Fitting a minibinder to Regulator of microtubule dynamics protein 1

How does a small protein grip a surface that is part oil and part charge? That was the problem posed by a largely helical site on Regulator of microtubule dynamics protein 1 from Nematocera. Isoleucines, valines and aromatic rings, which favor burial, lay beside lysines and other polar groups, which need water or a suitable partner.

The target sequence was: MAEEAVKSLSETIQHADQLFDENNFQEAYDLLQKYPEQETYDIKWRLARVTYSLSKPVPSPRKEELVREAFRYAEEALKLNDSDFASHKWYSILLDAKSGLDGIKERVTQLETVKKHMLRAVELNPNDPTSWYILGQFYYGLADLPWYQRKIVSTIFATPPTGTYEEALECFEKAESTKPNFYSMNHLMMAKTYQALKQTEKAKEFMTLAANVAVLNEDDKQCKEEATKLLKKL

The starting binder, 73 residues long, was: GPYAGMTPEEKAARRRELEDEIFDLFEQYNDLDARIRASGQDPDNPDPENARAQQAILDEIQARYDEYIAAKE

Structure prediction before any mutation:
Amino acid sequence: MAEEAVKSLSETIQHADQLFDENNFQEAYDLLQKYPEQETYDIKWRLARVTYSLSKPVPSPRKEELVREAFRYAEEALKLNDSDFASHKWYSILLDAKSGLDGIKERVTQLETVKKHMLRAVELNPNDPTSWYILGQFYYGLADLPWYQRKIVSTIFATPPTGTYEEALECFEKAESTKPNFYSMNHLMMAKTYQALKQTEKAKEFMTLAANVAVLNEDDKQCKEEATKLLKKL
Amino acid sequence: GPYAGMTPEEKAARRRELEDEIFDLFEQYNDLDARIRASGQDPDNPDPENARAQQAILDEIQARYDEYIAAKE
């Protein structure tokens, strides 16, 4: 019974991961939903991940429905296991996405909690490059805020969220060193961060890498297009 | 002035209203920025109509922020 159940779960998540890696998100979603024991940690965090992926190409209001559904799965996963990095990673991603649907004020209100869980994810698994990448994006977004938004948010909130380009760069570099070339957007973000720090030679190096990516998916296409444009300005 | 007769609770309520208005104006600015980008323009150098629209939103933000500071004191 226990050994047979473990093999069945293991086979289900292995197949779902394969489907996810092949961008077969609907099939991965359907497979995970068919698993008999829905209150299973490994099922719930994968449902959060795949439901979020399903939301990306669709327009509102379907996009918002899927993001809110994905957030519920991330919440459930965190309740089932708060000692694994995946629960904190997906909760942080989806709390930010869901709070953004409720407006900029709500999103800013949740940023401290988002950061807490992003930090916990890298603490629990410092070898996950994607967890470093999302933390880098968090710091970059705060560092790159227009001065008037940063000033006003700082006046309104007692403990306003903060981030610097230096903090962002450290995270993107950790992501790259953990798994070189894992994600073309990480090279793009390193380049933009170096540019913001006025380190032009490093910015050109990584912008060139981003502009020359072998395009395998939509992220690579976007990366190549943006990097090519930005290179002309360097 | 306009806050001389307000209780601390009334001032706090007005500040919360101003916060909500400022964040709504942030949303409007971001929506305009997105429309400018979608039209192929650079938000840092848009056509005159879009430039005036951007400045109008920034002026409304500044006015509410000035009132927020006055109500905080």

A predictive model produced all the structures and binding outcomes here, and none was measured. Each mutant made one swap in the incumbent, meaning the best design up to that point.

1. Asp20Trp, on the binder's first helix, replaced an aspartate that formed a salt bridge with the target's Lys105. Predicted binding deteriorated versus the incumbent. The mutant could not be placed on the target with confidence, so the reason was a matter of inference: a bulky, neutral indole probably made a poor substitute for a carboxylate beside a lysine.

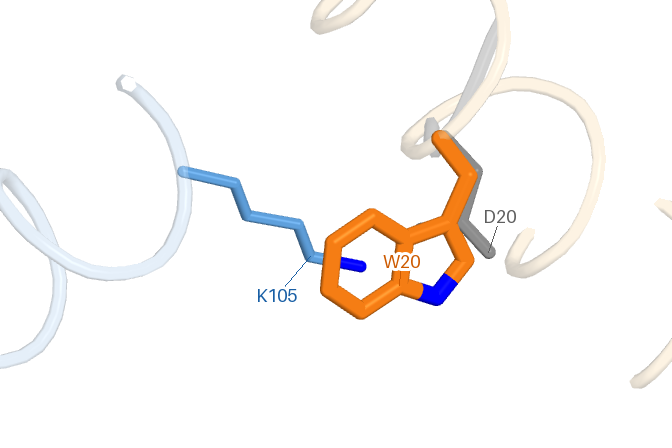
Asp20Trp laid onto the earlier design's pose, with the old side chain in gray, the new one in orange and the target's Lys105 in blue. Each close-up shows one of several predicted models, with close polar atoms joined by dashes; the discussion ignores those that don't recur across predictions.

2. Phe23Met, a turn along the same helix, exchanged a ring that rested against the target's Ile104, Lys105, Val153, Ile156 and Phe157. In the model, the swap appeared to leave the binder worse at binding. No reliable arrangement of the complex emerged. Methionine is hydrophobic too, which suggested that this patch also needed the breadth and rigidity of a ring.

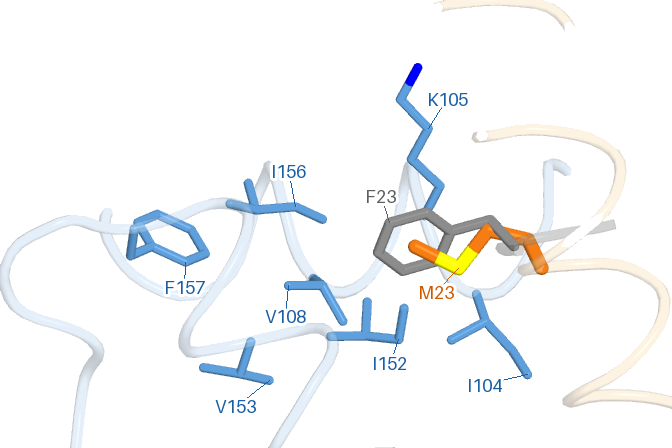
Phe23Met among the target's Ile104, Lys105, Val108, Ile152, Val153, Ile156 and Phe157.

3. Phe26Ala changed another first-helix ring, this one touching the target's Tyr148, Gln149 and Ile152. Set against the incumbent, its predicted binding was judged worse. The binder's placement became uncertain, plausibly because a lone methyl group could not cover the surface that the ring had buried.

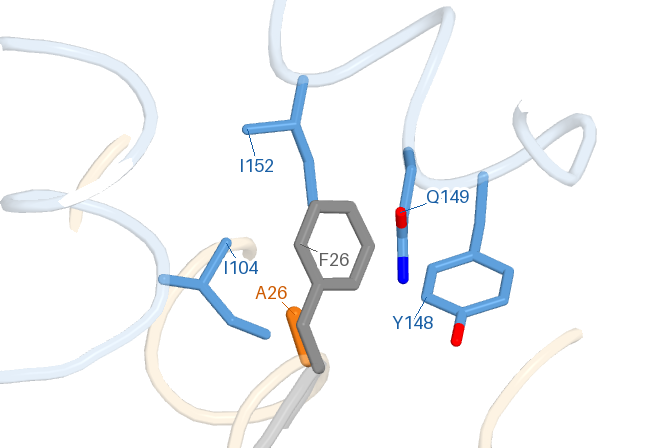
Phe26Ala with the target's Ile104, Tyr148, Gln149 and Ile152.

4. Tyr68Trp took us to the binder's second helix, where the tyrosine leaned on the target's Ile156. Modelled recognition of the target was about equal to the incumbent's, and tyrosine stayed. The tryptophan reached both Thr155 and Ile156 of the target, but the binder's Phe23 lost touch with Ile156, so gain and loss may have cancelled.

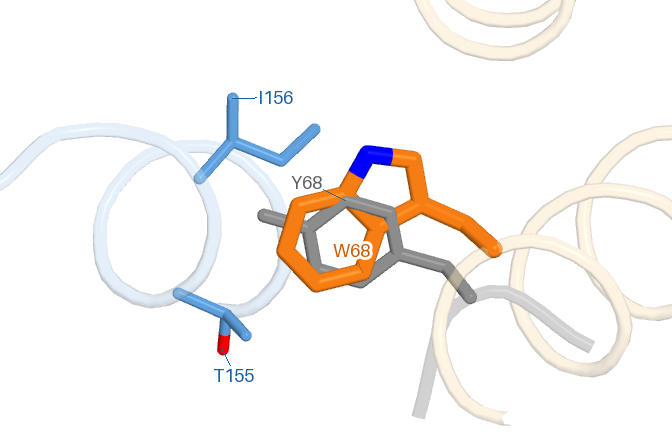
Tyr68Trp beside the target's Thr155 and Ile156.

5. Phe26Trp returned to the ring that lay against the target's Tyr148, Gln149 and Ile152. With this swap applied, binding was predicted to be enhanced, and the mutant became the incumbent. The indole kept Gln149 and Ile152, gave up Tyr148 and added the target's Ile104 and Val153. Elsewhere, the binder's Phe23 picked up Ile152 as its Tyr65 let go of it, and its Tyr68 met the target's Thr155. The larger ring seemed to bridge the site's helical segments more fully.

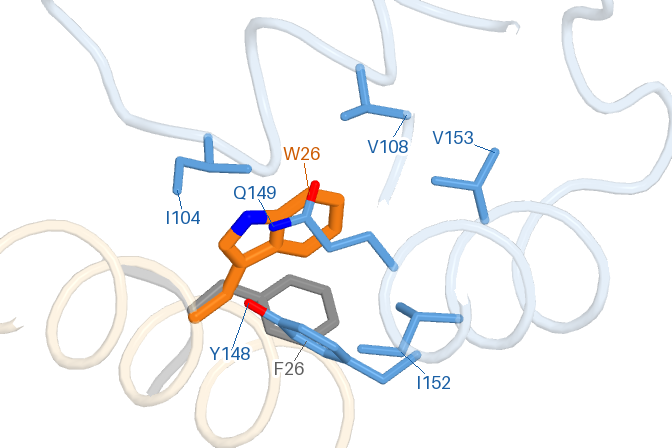
Phe26Trp amid the target's Ile104, Val108, Tyr148, Gln149, Ile152 and Val153.

6. Glu19Tyr replaced a first-helix glutamate that made a salt bridge with the target's Lys105 and touched its Ile156. Computed binding fell behind the incumbent's. The tyrosine lay against both residues without pairing charges. The binder's Trp26 traded the target's Val153 for Val108, and its Phe23 lost the target's Phe157. An aromatic ring at this position may have disturbed the neighboring packing while giving too little in return for the salt bridge.

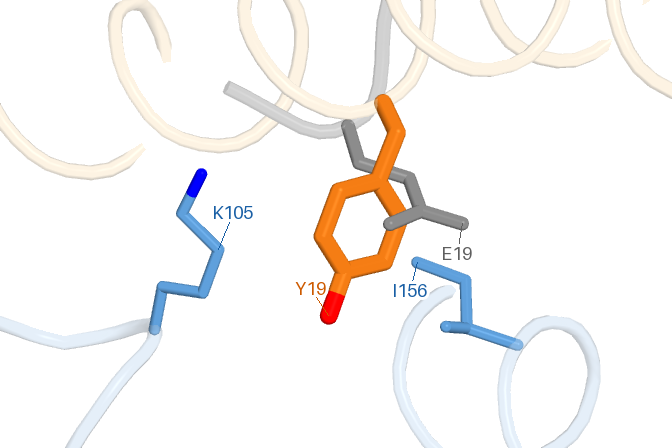
Glu19Tyr next to the target's Lys105 and Ile156.

7. Phe23Gln put an amide in place of the ring that now contacted the target's Ile104, Lys105, Ile152, Ile156 and Phe157. In the model, this appeared to leave the binder far worse at binding. There was no trustworthy pose to inspect. An amide pays a price for leaving water, and such a greasy patch presumably offered few hydrogen bonds in compensation.

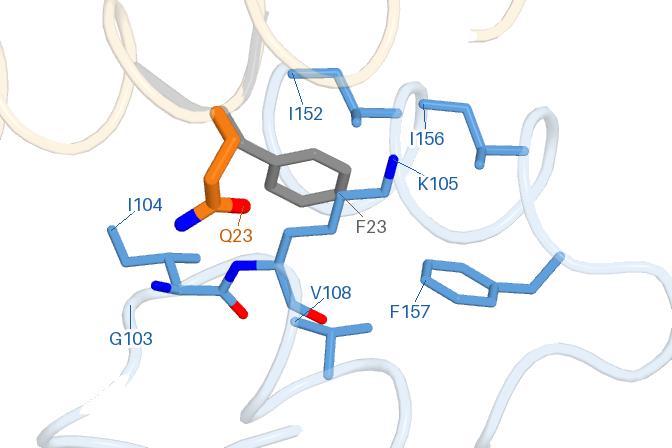
Phe23Gln laid onto the earlier design's pose, near the target's Ile104, Lys105, Val108, Ile152, Ile156 and Phe157.

8. Glu27Val altered a first-helix glutamate that lay against the target's Ile104 and hydrogen-bonded to its backbone. When the mutant was compared with the incumbent, its computed binding was judged worse. Valine still touched Ile104 but could make no such bond. The cost may have come from losing a polar, acidic group, or from valine's branched shape, which suits helices poorly.

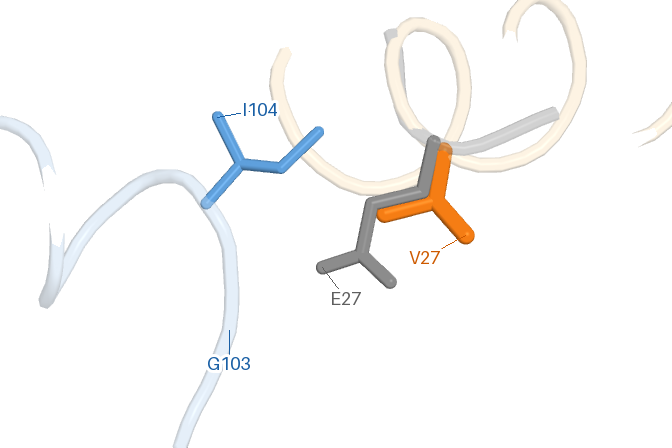
Glu27Val with the target's Gly103 and Ile104.

9. Ile22Met changed a first-helix residue in contact with the target's Ile152. Predicted recognition of the target was greatly improved, and this mutant, which also carried Trp26, became the incumbent. Methionine touched the same Ile152, so the visible changes lay elsewhere. The binder's Phe23 and Trp26 both reached the target's Val108, and its Leu58 met the target's Trp147, while Phe23 left the target's Phe157 and the binder's Tyr65 lost its hydrogen bond to the target's Thr155. A flexible, unbranched chain may have let the whole face settle more snugly.

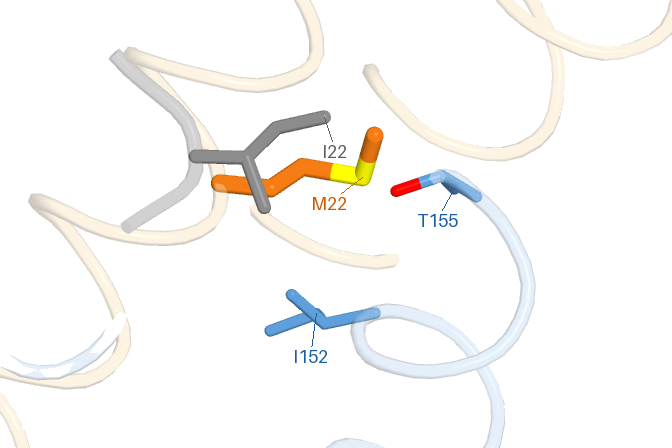
Ile22Met beside the target's Ile152 and Thr155.

10. Trp26Phe restored the starting residue where the indole touched the target's Ile104, Val108, Gln149, Ile152 and Val153. With this swap applied, binding was expected to be sharply reduced. Phenylalanine held only Gln149 and Ile152, and the binder shifted on the site. Its Phe23 lost Val108 and Ile152, and its Tyr29 lost the target's Tyr148. The indole apparently helped to seat its neighbors as well as itself.

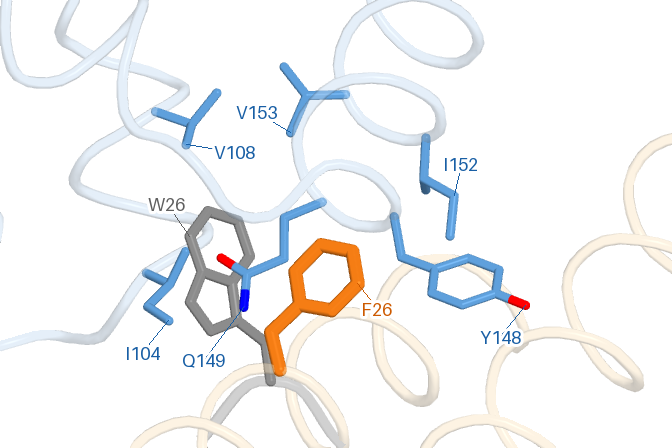
Trp26Phe among the target's Ile104, Val108, Tyr148, Gln149, Ile152 and Val153.

11. Trp26Tyr put a phenol in place of that same indole, which spanned the target from Ile104 and Val108 to Gln149, Ile152 and Val153. Predicted binding deteriorated steeply versus the incumbent. Tyrosine kept Ile104, Gln149 and Ile152, and both it and the binder's Asn30 hydrogen-bonded to Gln149. Yet it missed Val108 and Val153, and the binder's Met22, Phe23 and Ile61 each lost some packing. New polar bonds seemingly could not repay the lost hydrophobic burial.

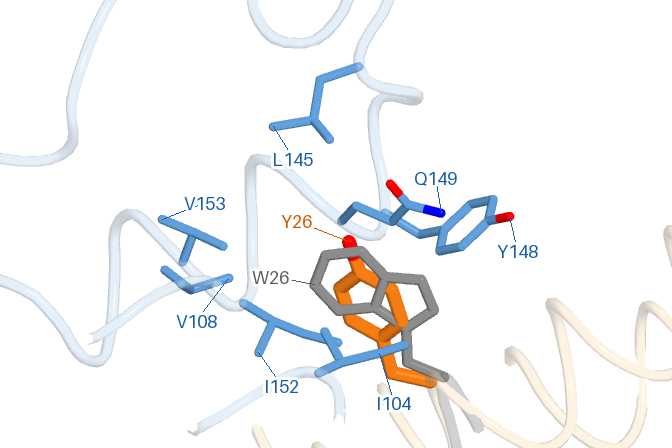
Trp26Tyr with the target's Ile104, Val108, Tyr148, Gln149, Ile152 and Val153.

12. Tyr65Ile replaced a second-helix ring lying along the target's Lys151 and Thr155. In the model, the binder appeared no better or worse at binding, and tyrosine was retained. Isoleucine kept both contacts. The binder's Met22 and Tyr68 gained the target's Ile156, although Tyr68 lost its hydrogen bond to the Thr155 backbone. An aromatic ring therefore seemed dispensable here.

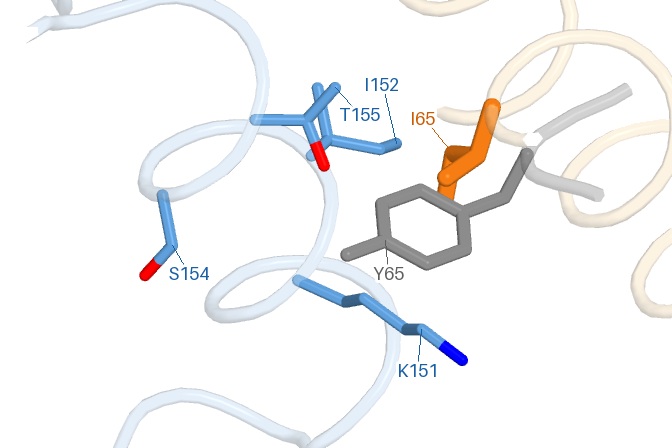
Tyr65Ile near the target's Lys151, Ile152, Ser154 and Thr155.

13. Tyr65Phe removed the hydroxyl from the same tyrosine beside the target's Lys151 and Thr155. Weighed against the incumbent, its predicted binding was judged far worse. The ring kept both contacts, while the binder's Phe23 exchanged the target's Val108 for Phe157 and its Tyr68 lost the backbone bond to Thr155. Isoleucine had also lacked the hydroxyl and lost that bond, so neither loss alone explained the result. The change around Phe23 may have mattered, but the contacts left the size of the drop unexplained.

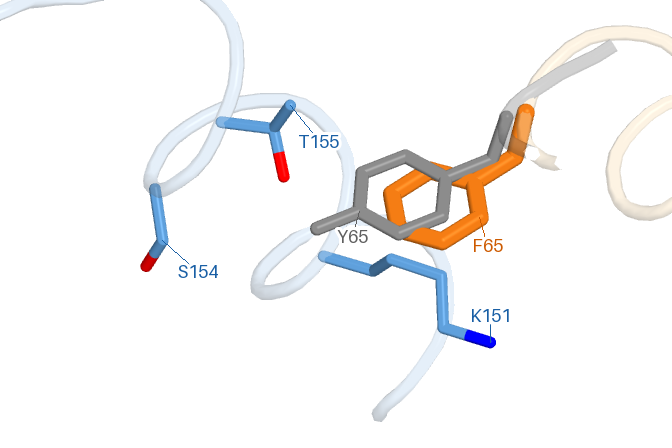
Tyr65Phe alongside the target's Lys151, Ser154 and Thr155.

14. Phe23Glu introduced an acid where the ring nestled among the target's Ile104, Lys105, Val108, Ile152 and Ile156. Modelled recognition of the target was far poorer than the incumbent's. As with methionine and glutamine, the model found no dependable placement. Burying a charge among these hydrocarbons probably cost more than the nearby lysine could return.

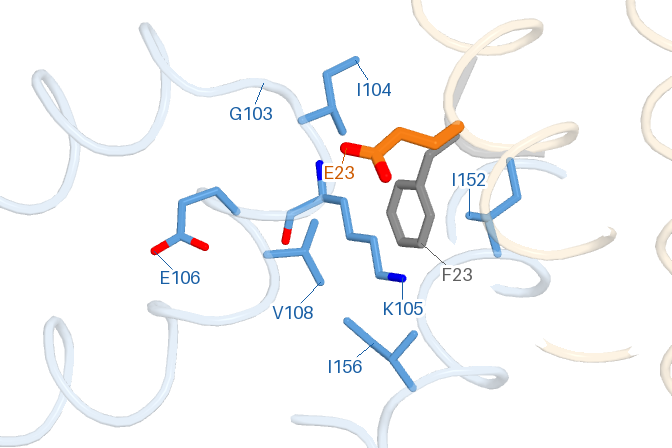
Phe23Glu laid onto the earlier design's pose, amid the target's Ile104, Lys105, Glu106, Val108, Ile152 and Ile156.

15. Glu19Thr revisited a glutamate that by now touched only the target's Thr155, with no salt bridge. With the swap applied, binding was predicted to be enhanced, and Thr19 joined Met22 and Trp26 in a new incumbent. Threonine hydrogen-bonded to Thr155 and fitted against both it and the target's Ile156. Unlike the earlier tyrosine, this compact side chain seemed to suit the edge of the site without rearranging its neighbors, though the two were tried in different backgrounds.

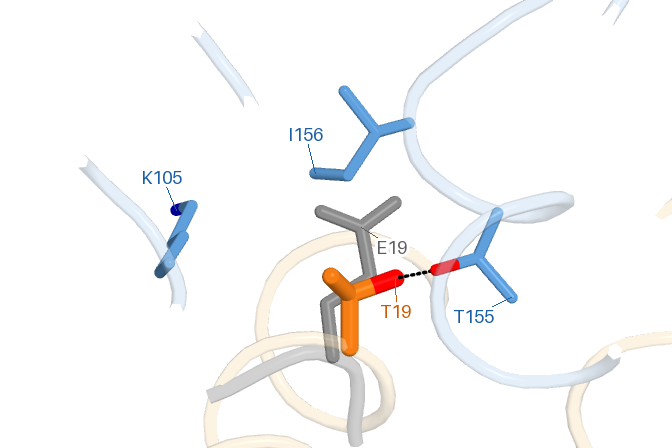
Glu19Thr with the target's Lys105, Thr155 and Ile156.

16. Glu27Asp shortened the acid that touched the target's Ile104 and hydrogen-bonded to its backbone. Predicted binding held roughly steady versus the incumbent, which kept its glutamate. Aspartate retained the contact but lost the bond, just as valine had. Since only valine had fared worse, acidity or side-chain shape probably mattered more than that particular bond.

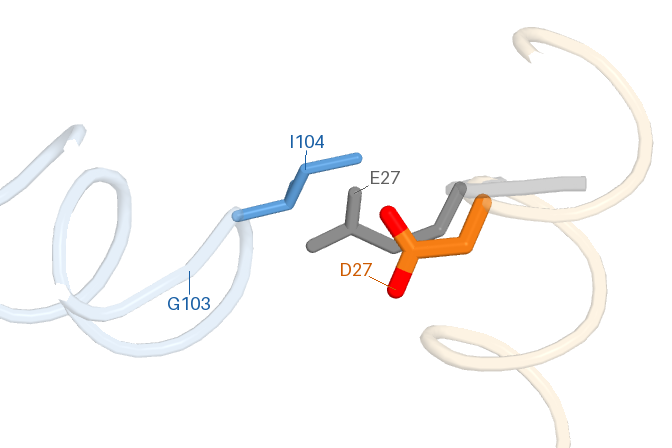
Glu27Asp beside the target's Gly103 and Ile104.

17. Asn30Leu replaced a first-helix asparagine that only grazed the target's Ile104. In the model, the swap appeared to leave binding much as it was, and it was not carried forward. Leucine brushed the target's Ile104, Tyr148 and Gln149, and the binder's Trp26 gained contact with Tyr148. The position was perhaps too peripheral for extra hydrocarbon to be usefully buried.

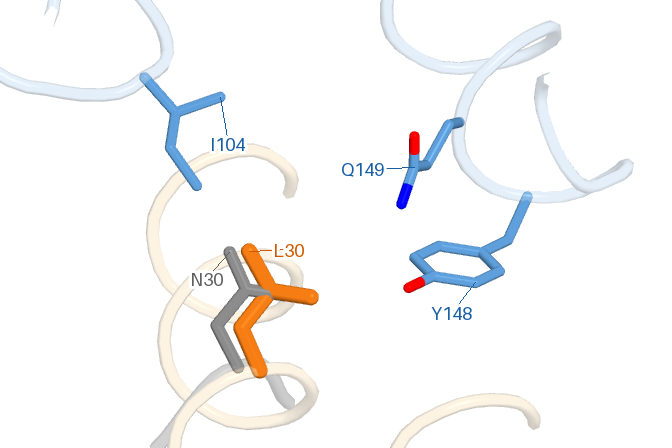
Asn30Leu near the target's Ile104, Tyr148 and Gln149.

18. Asn30Asp placed a charge where that asparagine skimmed the target's Ile104. Compared with the incumbent's, its predicted binding was judged about equivalent, so asparagine remained. Aspartate made the same glancing contact, as one would expect if the side chain stayed mostly in water.

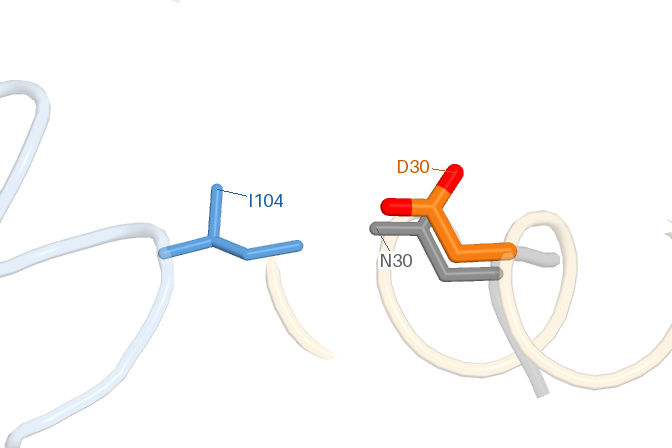
Asn30Asp with the target's Ile104.

The best design overall was mutant 15, which combined Glu19Thr, Ile22Met and Phe26Trp. Its interface was modelled with confidence, and it was predicted to bind far better than the starting design.

Its sequence was: GPYAGMTPEEKAARRRELTDEMFDLWEQYNDLDARIRASGQDPDNPDPENARAQQAILDEIQARYDEYIAAKE

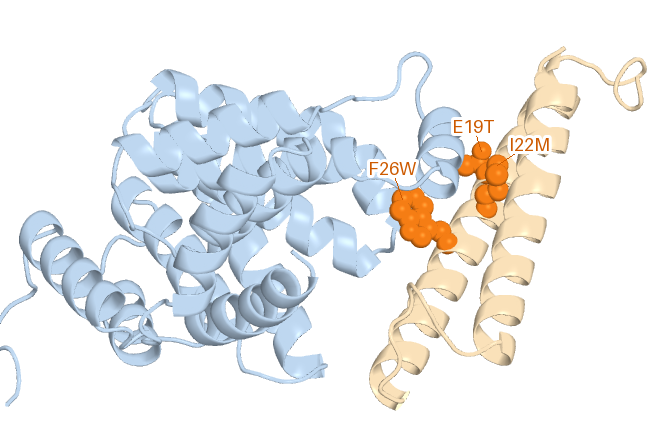
The whole final complex, with the target in pale blue, the binder in pale orange and the side chains changed by Glu19Thr, Ile22Met and Phe26Trp as orange spheres.

So what did this target want from a binder? Above all, the predictions favored a hydrophobic ridge on the binder's first helix, laid across the target's Ile104, Val108, Ile152 and Ile156. That meant phenylalanine at binder position 23, the broad indole of tryptophan at 26 and a pliable methionine at 22. Around the ridge they favored polar residues: a small hydrogen-bonding threonine at 19 for the target's Thr155, an aspartate at 20 for its Lys105, and an acid of either length at 27.

On the binder's second helix, Leu58, Ile61 and Gln62 covered the region around the target's Trp147 and Tyr148, with help from the first helix's Tyr29, although none of these was varied. The predictions accepted tyrosine or isoleucine at binder position 65, tyrosine or tryptophan at 68, and every residue tried at 30. They argued against flexible or polar replacements at 23, smaller side chains at 26, bulky aromatics at 19 or 20, valine at 27 and phenylalanine at 65.